Editing a minibinder against a DUF2505 protein from Nocardioides

A lone tyrosine sits near one end of this binding site, on a short helix just past a loop carrying arginine, glycine and proline. The site belongs to a DUF2505 domain-containing protein from Nocardioides, and also takes in several strand residues and a second helix rich in aliphatic side chains. The binder was a helical minibinder of 68 residues. The structures here were predicted and every change in binding was calculated from them, so nothing was measured.

Target sequence: MATRLTHDMPYDATPEQVSAMLDDVAFREAVCDRQGATHHEVSIDGDDVRVEFGRRTRGLPGYATKIVGDEVTIVQTETWTSPTHADIRLEIPGKPGDVSGTIDLAEADGGGCVETVVFDIRVKVPVVGGKIEGLLKDMIRDGLRKEHEVGRERLG

Starting binder: DDDDDDDDDDAFFDYKDGNAVFAILALAQAVQTFKKKAENSPDDAKKYEKFEKLLIRYLEKAEAARSQ

In silico complex, binder last:
Amino acid sequence: MATRLTHDMPYDATPEQVSAMLDDVAFREAVCDRQGATHHEVSIDGDDVRVEFGRRTRGLPGYATKIVGDEVTIVQTETWTSPTHADIRLEIPGKPGDVSGTIDLAEADGGGCVETVVFDIRVKVPVVGGKIEGLLKDMIRDGLRKEHEVGRERLG
Amino acid sequence: DDDDDDDDDDAFFDYKDGNAVFAILALAQAVQTFKKKAENSPDDAKKYEKFEKLLIRYLEKAEAARSQ
Repeated sequence: MATRLTHDMPYDATPEQVSAMLDDVAFREAVCDRQGATHHEVSIDGDDVRVEFGRRTRGLPGYATKIVGDEVTIVQTETWTSPTHADIRLEIPGKPGDVSGTIDLAEADGGGCVETVVFDIRVKVPVVGGKIEGLLKDMIRDGLRKEHEVGRERLG
Repeated sequence: DDDDDDDDDDAFFDYKDGNAVFAILALAQAVQTFKKKAENSPDDAKKYEKFEKLLIRYLEKAEAARSQ
């Protein structure tokens, strides 16, 4: 059974302004930096967004780090099927995790915009997959809070 | 017992760090890899047991921390 995350990000901006922000490479890079990425590479090509970024795995003992390294790479891909809707996926290559969902931009009451991100999080690891899903959910929610901070600084 | 010199197990692990899940995912991948190889390699069987213990310990501490 997958774990679901839903996160709303309201902005004092129109859906068109939010869409333009999400189409801006500099914004995507700023989000990665705010989220503590060790490195990032952003590519936006028409309706396709690809964000590759590294996250440190600090806290492993030396014998573990020698085998698994001290960093993982995450690849976020989005396909925008309209200016207000995308399919989104987070891939952690070589690691057991399937994180996919949607981004929706909607006009809010009173003339602003709400960006809503929904993820279904599945970790296929016997016995402990559900515990890992919960940790992923918390990490992703924190990352979206950071994105929201950057967006508000830009738009408002 | 024979893991004692490698068993500085919690010195740098920040259970409240949002990056804790990436360490745990890396351990989970390693455990799966060593488990598959364990039937044909005593060394990989030992690594499987060592990394499984580490994975479980880190999961327990991370989960306890997230409840706050």

In the starting model, the binder's second helix laid V21, F22, I24, L25 and L27 against the target. Its third helix reached target Y63 through K50, F51 and L54, and target D138 through R66. Each step edited the running best, initially this design, and was compared with it. All edits refer to binder residues.

Step 1. E63D made no real difference in the calculation. Binder E63, on the third helix, had rested against target K131, and the shorter aspartate hardly reached that lysine. Losing the contact at so little cost suggested that the glutamate had contributed little. The edit was not kept.

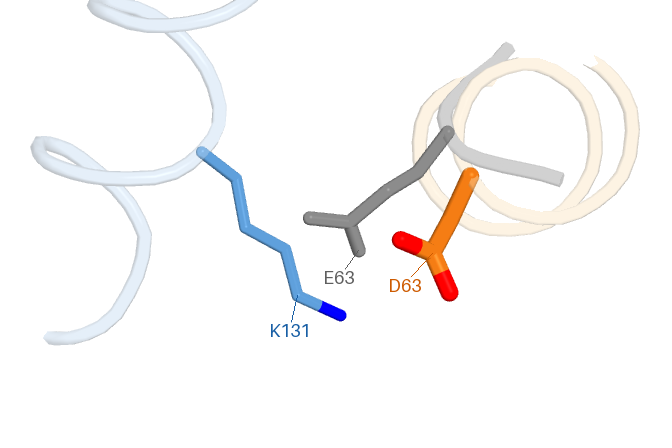
E63D beside target K131, with the old side chain in gray, the new one in orange and target residues in blue. Throughout, dashed lines are the polar contacts of just the one model drawn; the text counts only contacts that most of the models share.

Step 2. N19A/V21L/L27I/K47E was strongly disfavored by the calculation. Binder N19, early in the second helix, had hydrogen-bonded to target R55; alanine could only lean on target T57 and R58. Binder E47 lost the lysine's contact with target I67, while L21 and I27 kept their predecessors' partners. Binder D17 picked up bonds to target R55 and R58, evidently without compensating. The blame could not be assigned to one edit, and all were dropped.

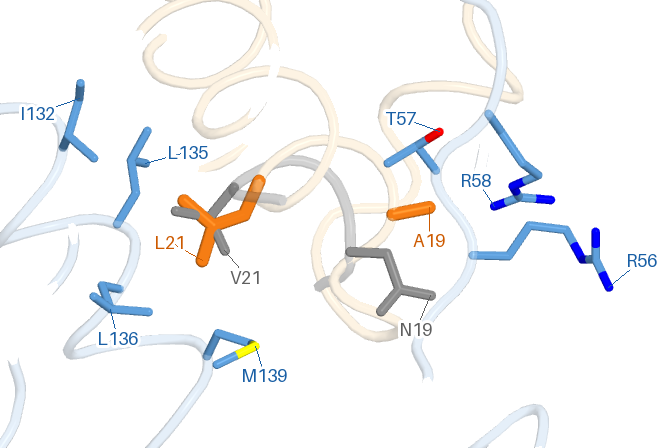
V21L and N19A with target R56, T57, R58, I132, L135, L136 and M139.

Step 3. V21M/Q32E/R66K was computed to be highly unfavorable. Binder M21 met target L135, L136 and M139 as valine had, and E32 settled against target V125. Binder K66 kept the salt bridge to target D138 but lost arginine's backbone hydrogen bond to target G134 and its packing there and on L135. The bond from binder N19 to target R55 also disappeared. A bulkier residue at 21 may have displaced its neighbors, though it was never tested alone. The starting design remained the running best.

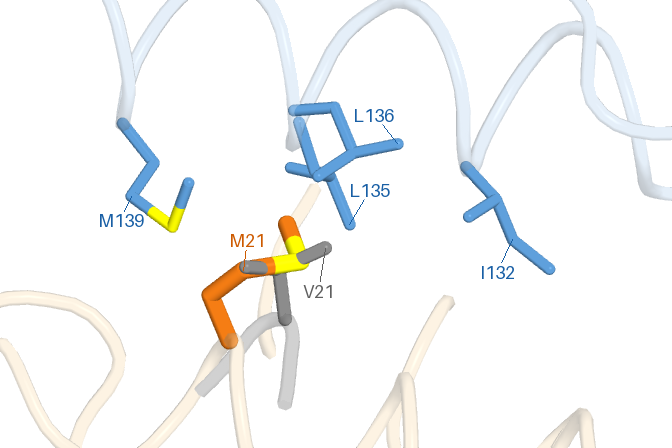
V21M facing target I132, L135, L136 and M139.

Step 4. F12M left the computed binding essentially unchanged. In the loop before the binder's second helix, phenylalanine had only grazed target G59, and methionine similarly brushed target R58 and G59. So peripheral a side chain probably mattered little, even with a new salt bridge from binder D17 to target R58. The edit was set aside.

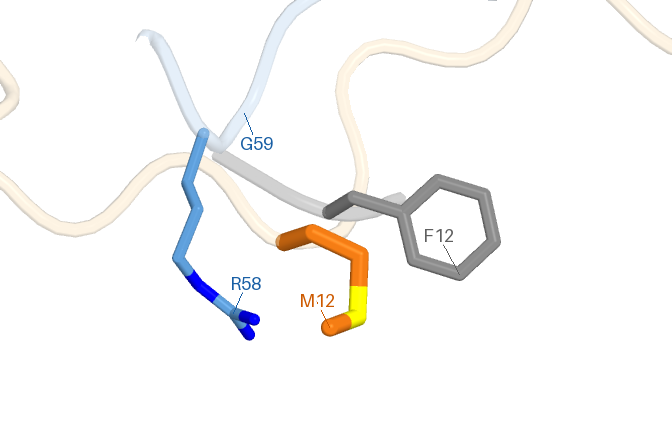
F12M near target R58 and G59.

Step 5. The calculation heavily disfavored L25Y/L27Q/Q29Y/Y58D. Both new tyrosines on the binder's second helix hydrogen-bonded to target D98, and Q27 left target L60 to bond with target Y63. However, the pose shifted: binder I24 came off target I132, and binder F34 and K47 came off target I67. Binder D58 also lacked the tyrosine's bond to the target G59 backbone. New polar contacts apparently could not repay the disturbed packing, and nothing was carried forward.

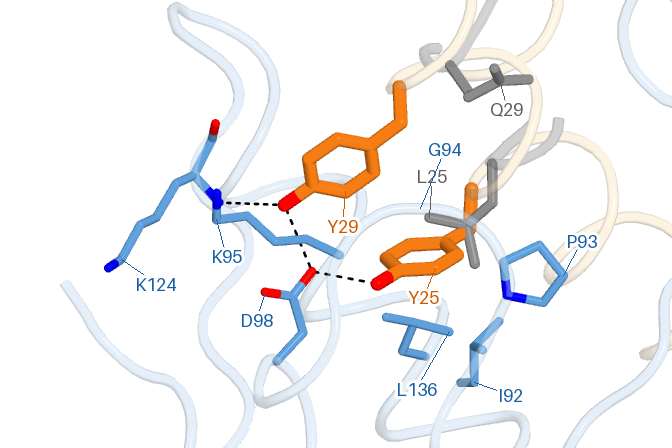
L25Y and Q29Y among target I92, P93, G94, K95, D98, K124 and L136.

Step 6. L54F was computed to be very unfavorable and was discarded. Binder L54, on the third helix, had nestled against target P61 and Y63. With phenylalanine, the model could not place the binder reliably, so the new contacts were unknown. A rigid ring may have been too large for that spot, but this remained a guess.

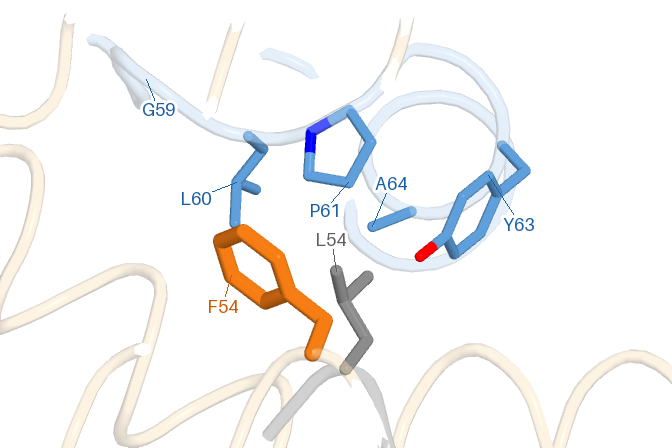
L54F beside target G59, L60, P61, Y63 and A64.

Step 7. D8Y/F22Y/F34W was disfavored by the calculation. Binder Y8, on the first helix, gained a contact with target Y63. Binder Y22 kept phenylalanine's partners, target R55, V72, I74 and M139, but brought a hydroxyl into a largely nonpolar pocket with no hydrogen bond seen. Binder W34 mostly lost the contact that F34 had made with target I67. Either of these last two changes could have been costly, and the set was not kept.

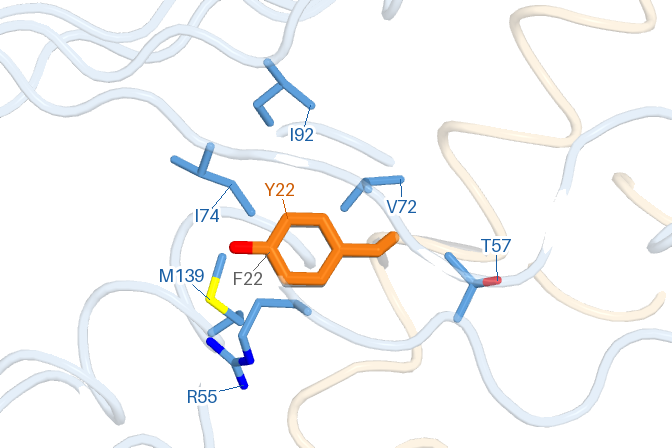
F22Y with target R55, T57, V72, I74, I92 and M139.

Step 8. K37N/N40S/K47L came out about even in the calculation. Binder positions 37 and 40 had no lasting target contact before or after. On the third helix, L47 lay against target I67 just as the lysine had, suggesting that the contact needed no positive charge. The running best stayed as it was.

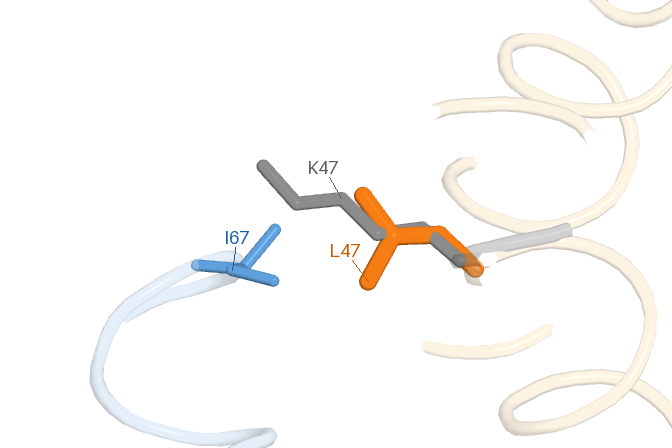
K47L next to target I67.

Step 9. V21P was neither favored nor disfavored. Binder P21 covered the same target patch as valine: L135, L136 and M139. Proline is often tolerated in a helix's first turn, which may explain why it fit. Binder F22 gained target I92, while binder L25 lost target I132. Valine was retained.

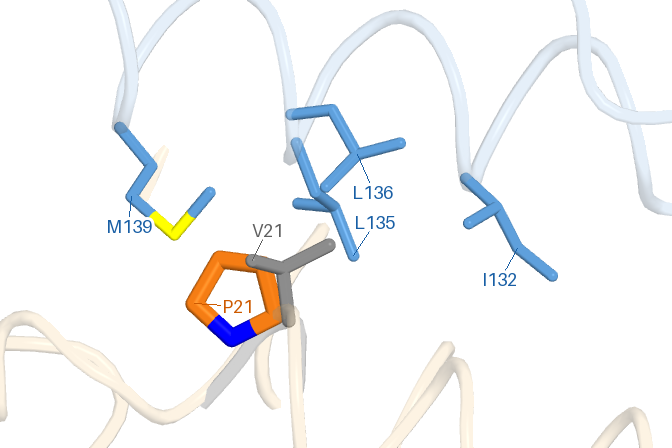
V21P against target I132, L135, L136 and M139.

Step 10. F34Y was computed to be roughly neutral. Late in the binder's second helix, tyrosine rested on target I67 as phenylalanine had, so a ring of similar size seemed to serve with or without a hydroxyl. The edit was not adopted.

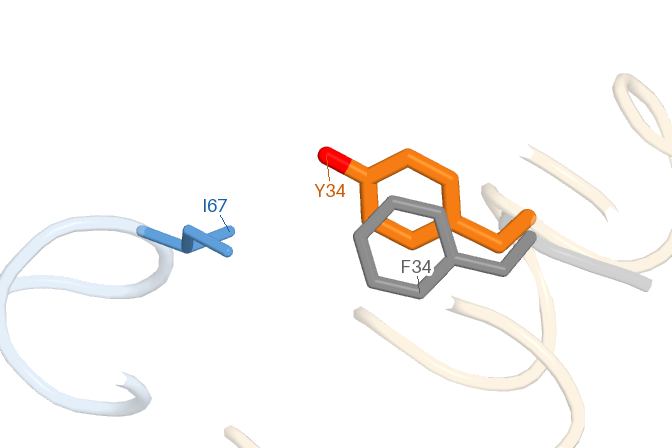
F34Y alongside target I67.

Step 11. The calculation disfavored F13L/A23Q/I24P/A26G. The pose moved, taking binder Q23 into the target R55, V72, I74 and M139 pocket where F22 had sat, and P24 onto the patch that V21 had covered. Binder L13 lost target G59, and G26 scarcely reached target V68. Proline and glycine within the second helix may have destabilized it and encouraged the slippage. These edits were dropped.

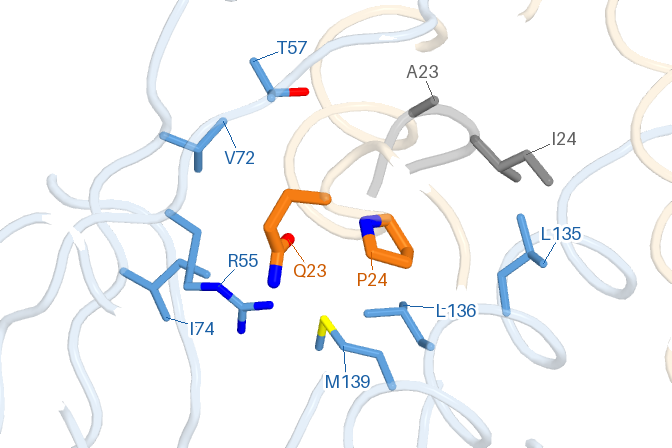
A23Q and I24P with target R55, T57, V72, I74, L135, L136 and M139, the old binder overlaid on the new pose.

Step 12. I24V/Q32G/F51R was computed to be strongly unfavorable. Binder V24 still met target I132, and G32 gave up only glancing contacts. Binder F51 had covered target Y63, A64 and I67, whereas arginine reached only the tyrosine. Binder L27, F34 and K47 lost their packing too. Putting a charge into this nonpolar cluster was the likeliest cause, though not an isolated one. The starting design stayed in place.

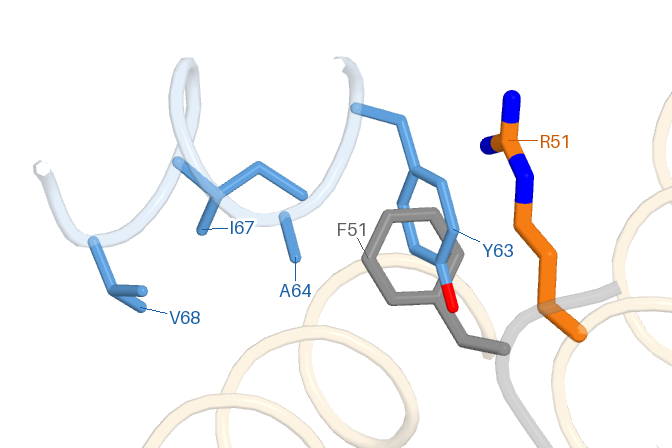
F51R facing target Y63, A64, I67 and V68.

Step 13. E63L was favored by the calculation. Binder L63 kept the contact with target K131 and added target L135, while binder L59 now reached K131 as well. Lysine has a long hydrocarbon stem, and covering it together with the nearby leucine apparently suited this site better than offering either acidic residue. This became the running best.

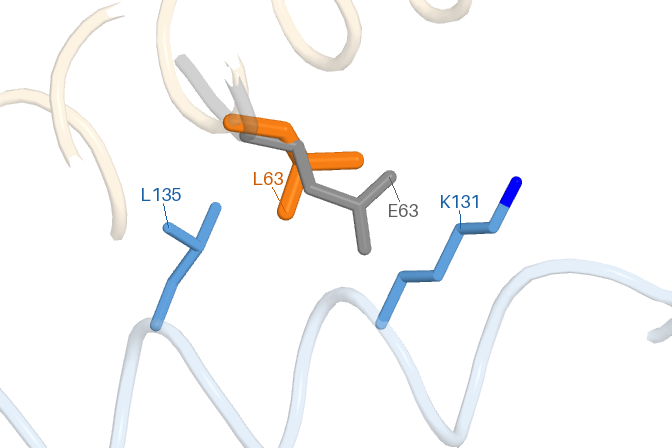
E63L with target K131 and L135.

Step 14. With L63I, the computed binding hardly moved. Binder I63 touched target K131 and L135 just as leucine had, consistent with a preference for aliphatic bulk over one exact shape. Binder R66 gained a salt bridge to target D142 and lost its packing on target G134. Leucine stayed.

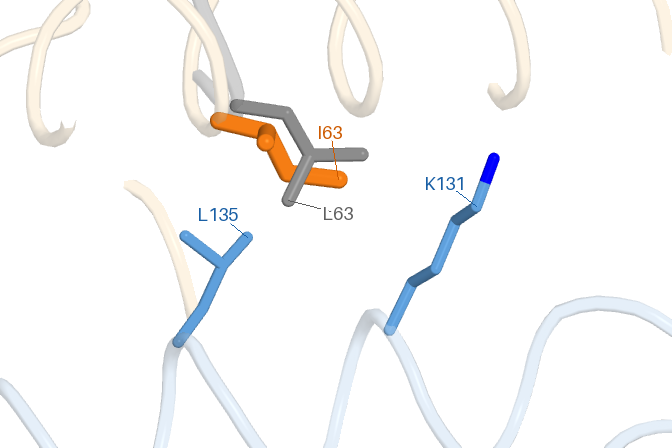
L63I beside target K131 and L135.

Step 15. F22L/A30L/A64K was computed to be favorable. Binder L22 kept target R55, V72, I74 and M139, giving up I92. Further along the second helix, A30 had only skimmed target V68, whereas L30 filled in against target A64, I67 and V68. Binder K64 made no stable contact, and binder D9 gained a hydrogen bond to target Y63. The added packing at 30 was a plausible source of the gain, but the edits were tested only together. All three entered the running best.

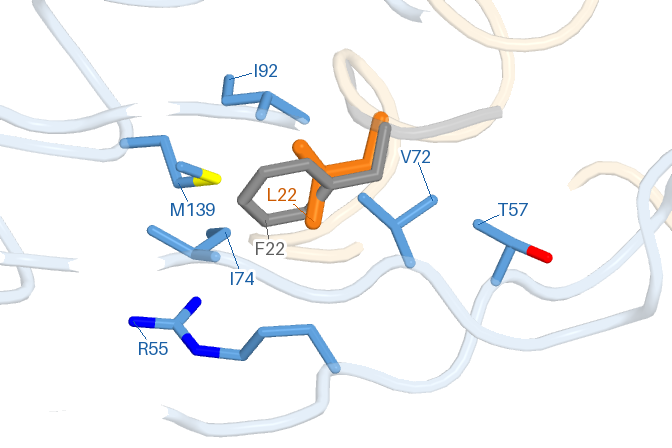
F22L amid target R55, T57, V72, I74, I92 and M139.

Step 16. The calculation favored D4E/G18P/A23E/A26S. Binder A23 had touched only target L60; glutamate also reached target T57 and G59 and hydrogen-bonded to the backbone of target R58 and G59. A carboxylate is well suited to a loop's exposed amide groups. Binder P18, just before the second helix, met target D142, S26 rested on target K95, and E4 stayed clear of the interface. The loop bonds may have driven the gain, although no variant separated the edits. The whole set was carried forward.

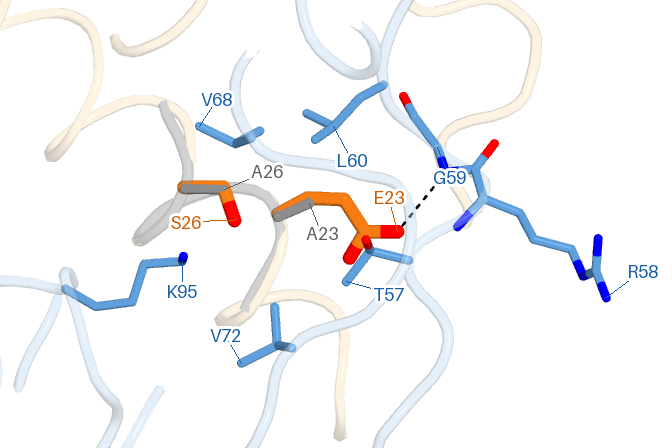
A23E and A26S with target T57, R58, G59, L60, V68, V72 and K95.

Step 17. F12L/P18L/I24V/Y58W was sharply disfavored by the calculation. Binder L18 turned from target D142 toward target R55 and I74. Binder W58 lost the tyrosine's packing and backbone hydrogen bond at target G59, and binder L54 came off target P61. L12 and V24 changed little in their own contacts. A loosened hold on the target loop could have explained the decline, as could losing the proline. None of the edits was kept.

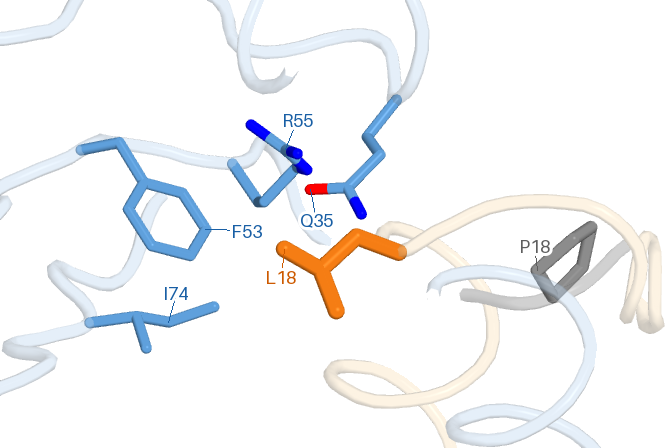
P18L with target Q35, F53, R55 and I74, the old binder overlaid on the new pose.

The best design overall came from step 16 and carried D4E/G18P/F22L/A23E/A26S/A30L/E63L/A64K. It was computed to be far more favorable than the start, with a confidently predicted interface.

Final binder: DDDEDDDDDDAFFDYKDPNAVLEILSLAQLVQTFKKKAENSPDDAKKYEKFEKLLIRYLEKALKARSQ

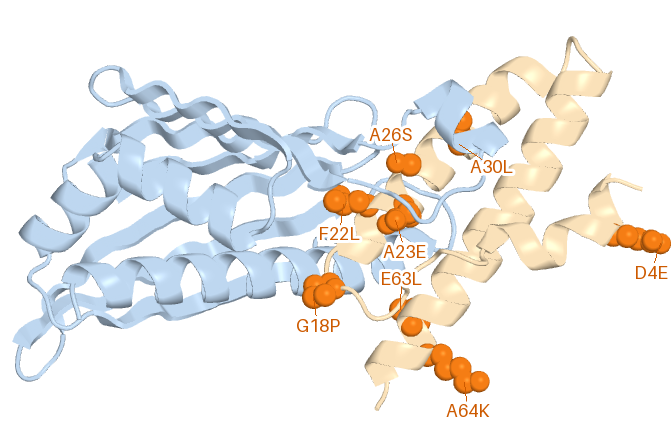
The whole final complex, with the target in pale blue, the binder in pale orange and the side chains that differ from the start as orange spheres.

For this target, the predictions favor a nonpolar center with polar anchors at its edges. Binder 21 suits a compact valine or proline against target L135, L136 and M139, with I24 and L25 covering target I132 and leucine at 22 in the pocket by target V72. Binder L30, F34 and F51 cover the target helix around I67, and L54 fits against target P61. Leucine or isoleucine at binder 63, facing target K131 and L135, is the best-supported gain because it was tested alone.

At the edges, the favored design pairs binder E23 and Y58 with the target's R58 and G59 loop, binder N19 with target R55, and binder R66 with target D138. The predictions argue against phenylalanine at binder 54. Less certainly, since these came in combinations, they also discourage a charge at 51, larger residues at 21, tyrosine at 22 or 25, helix breakers at 24 and 26, and replacing Y58.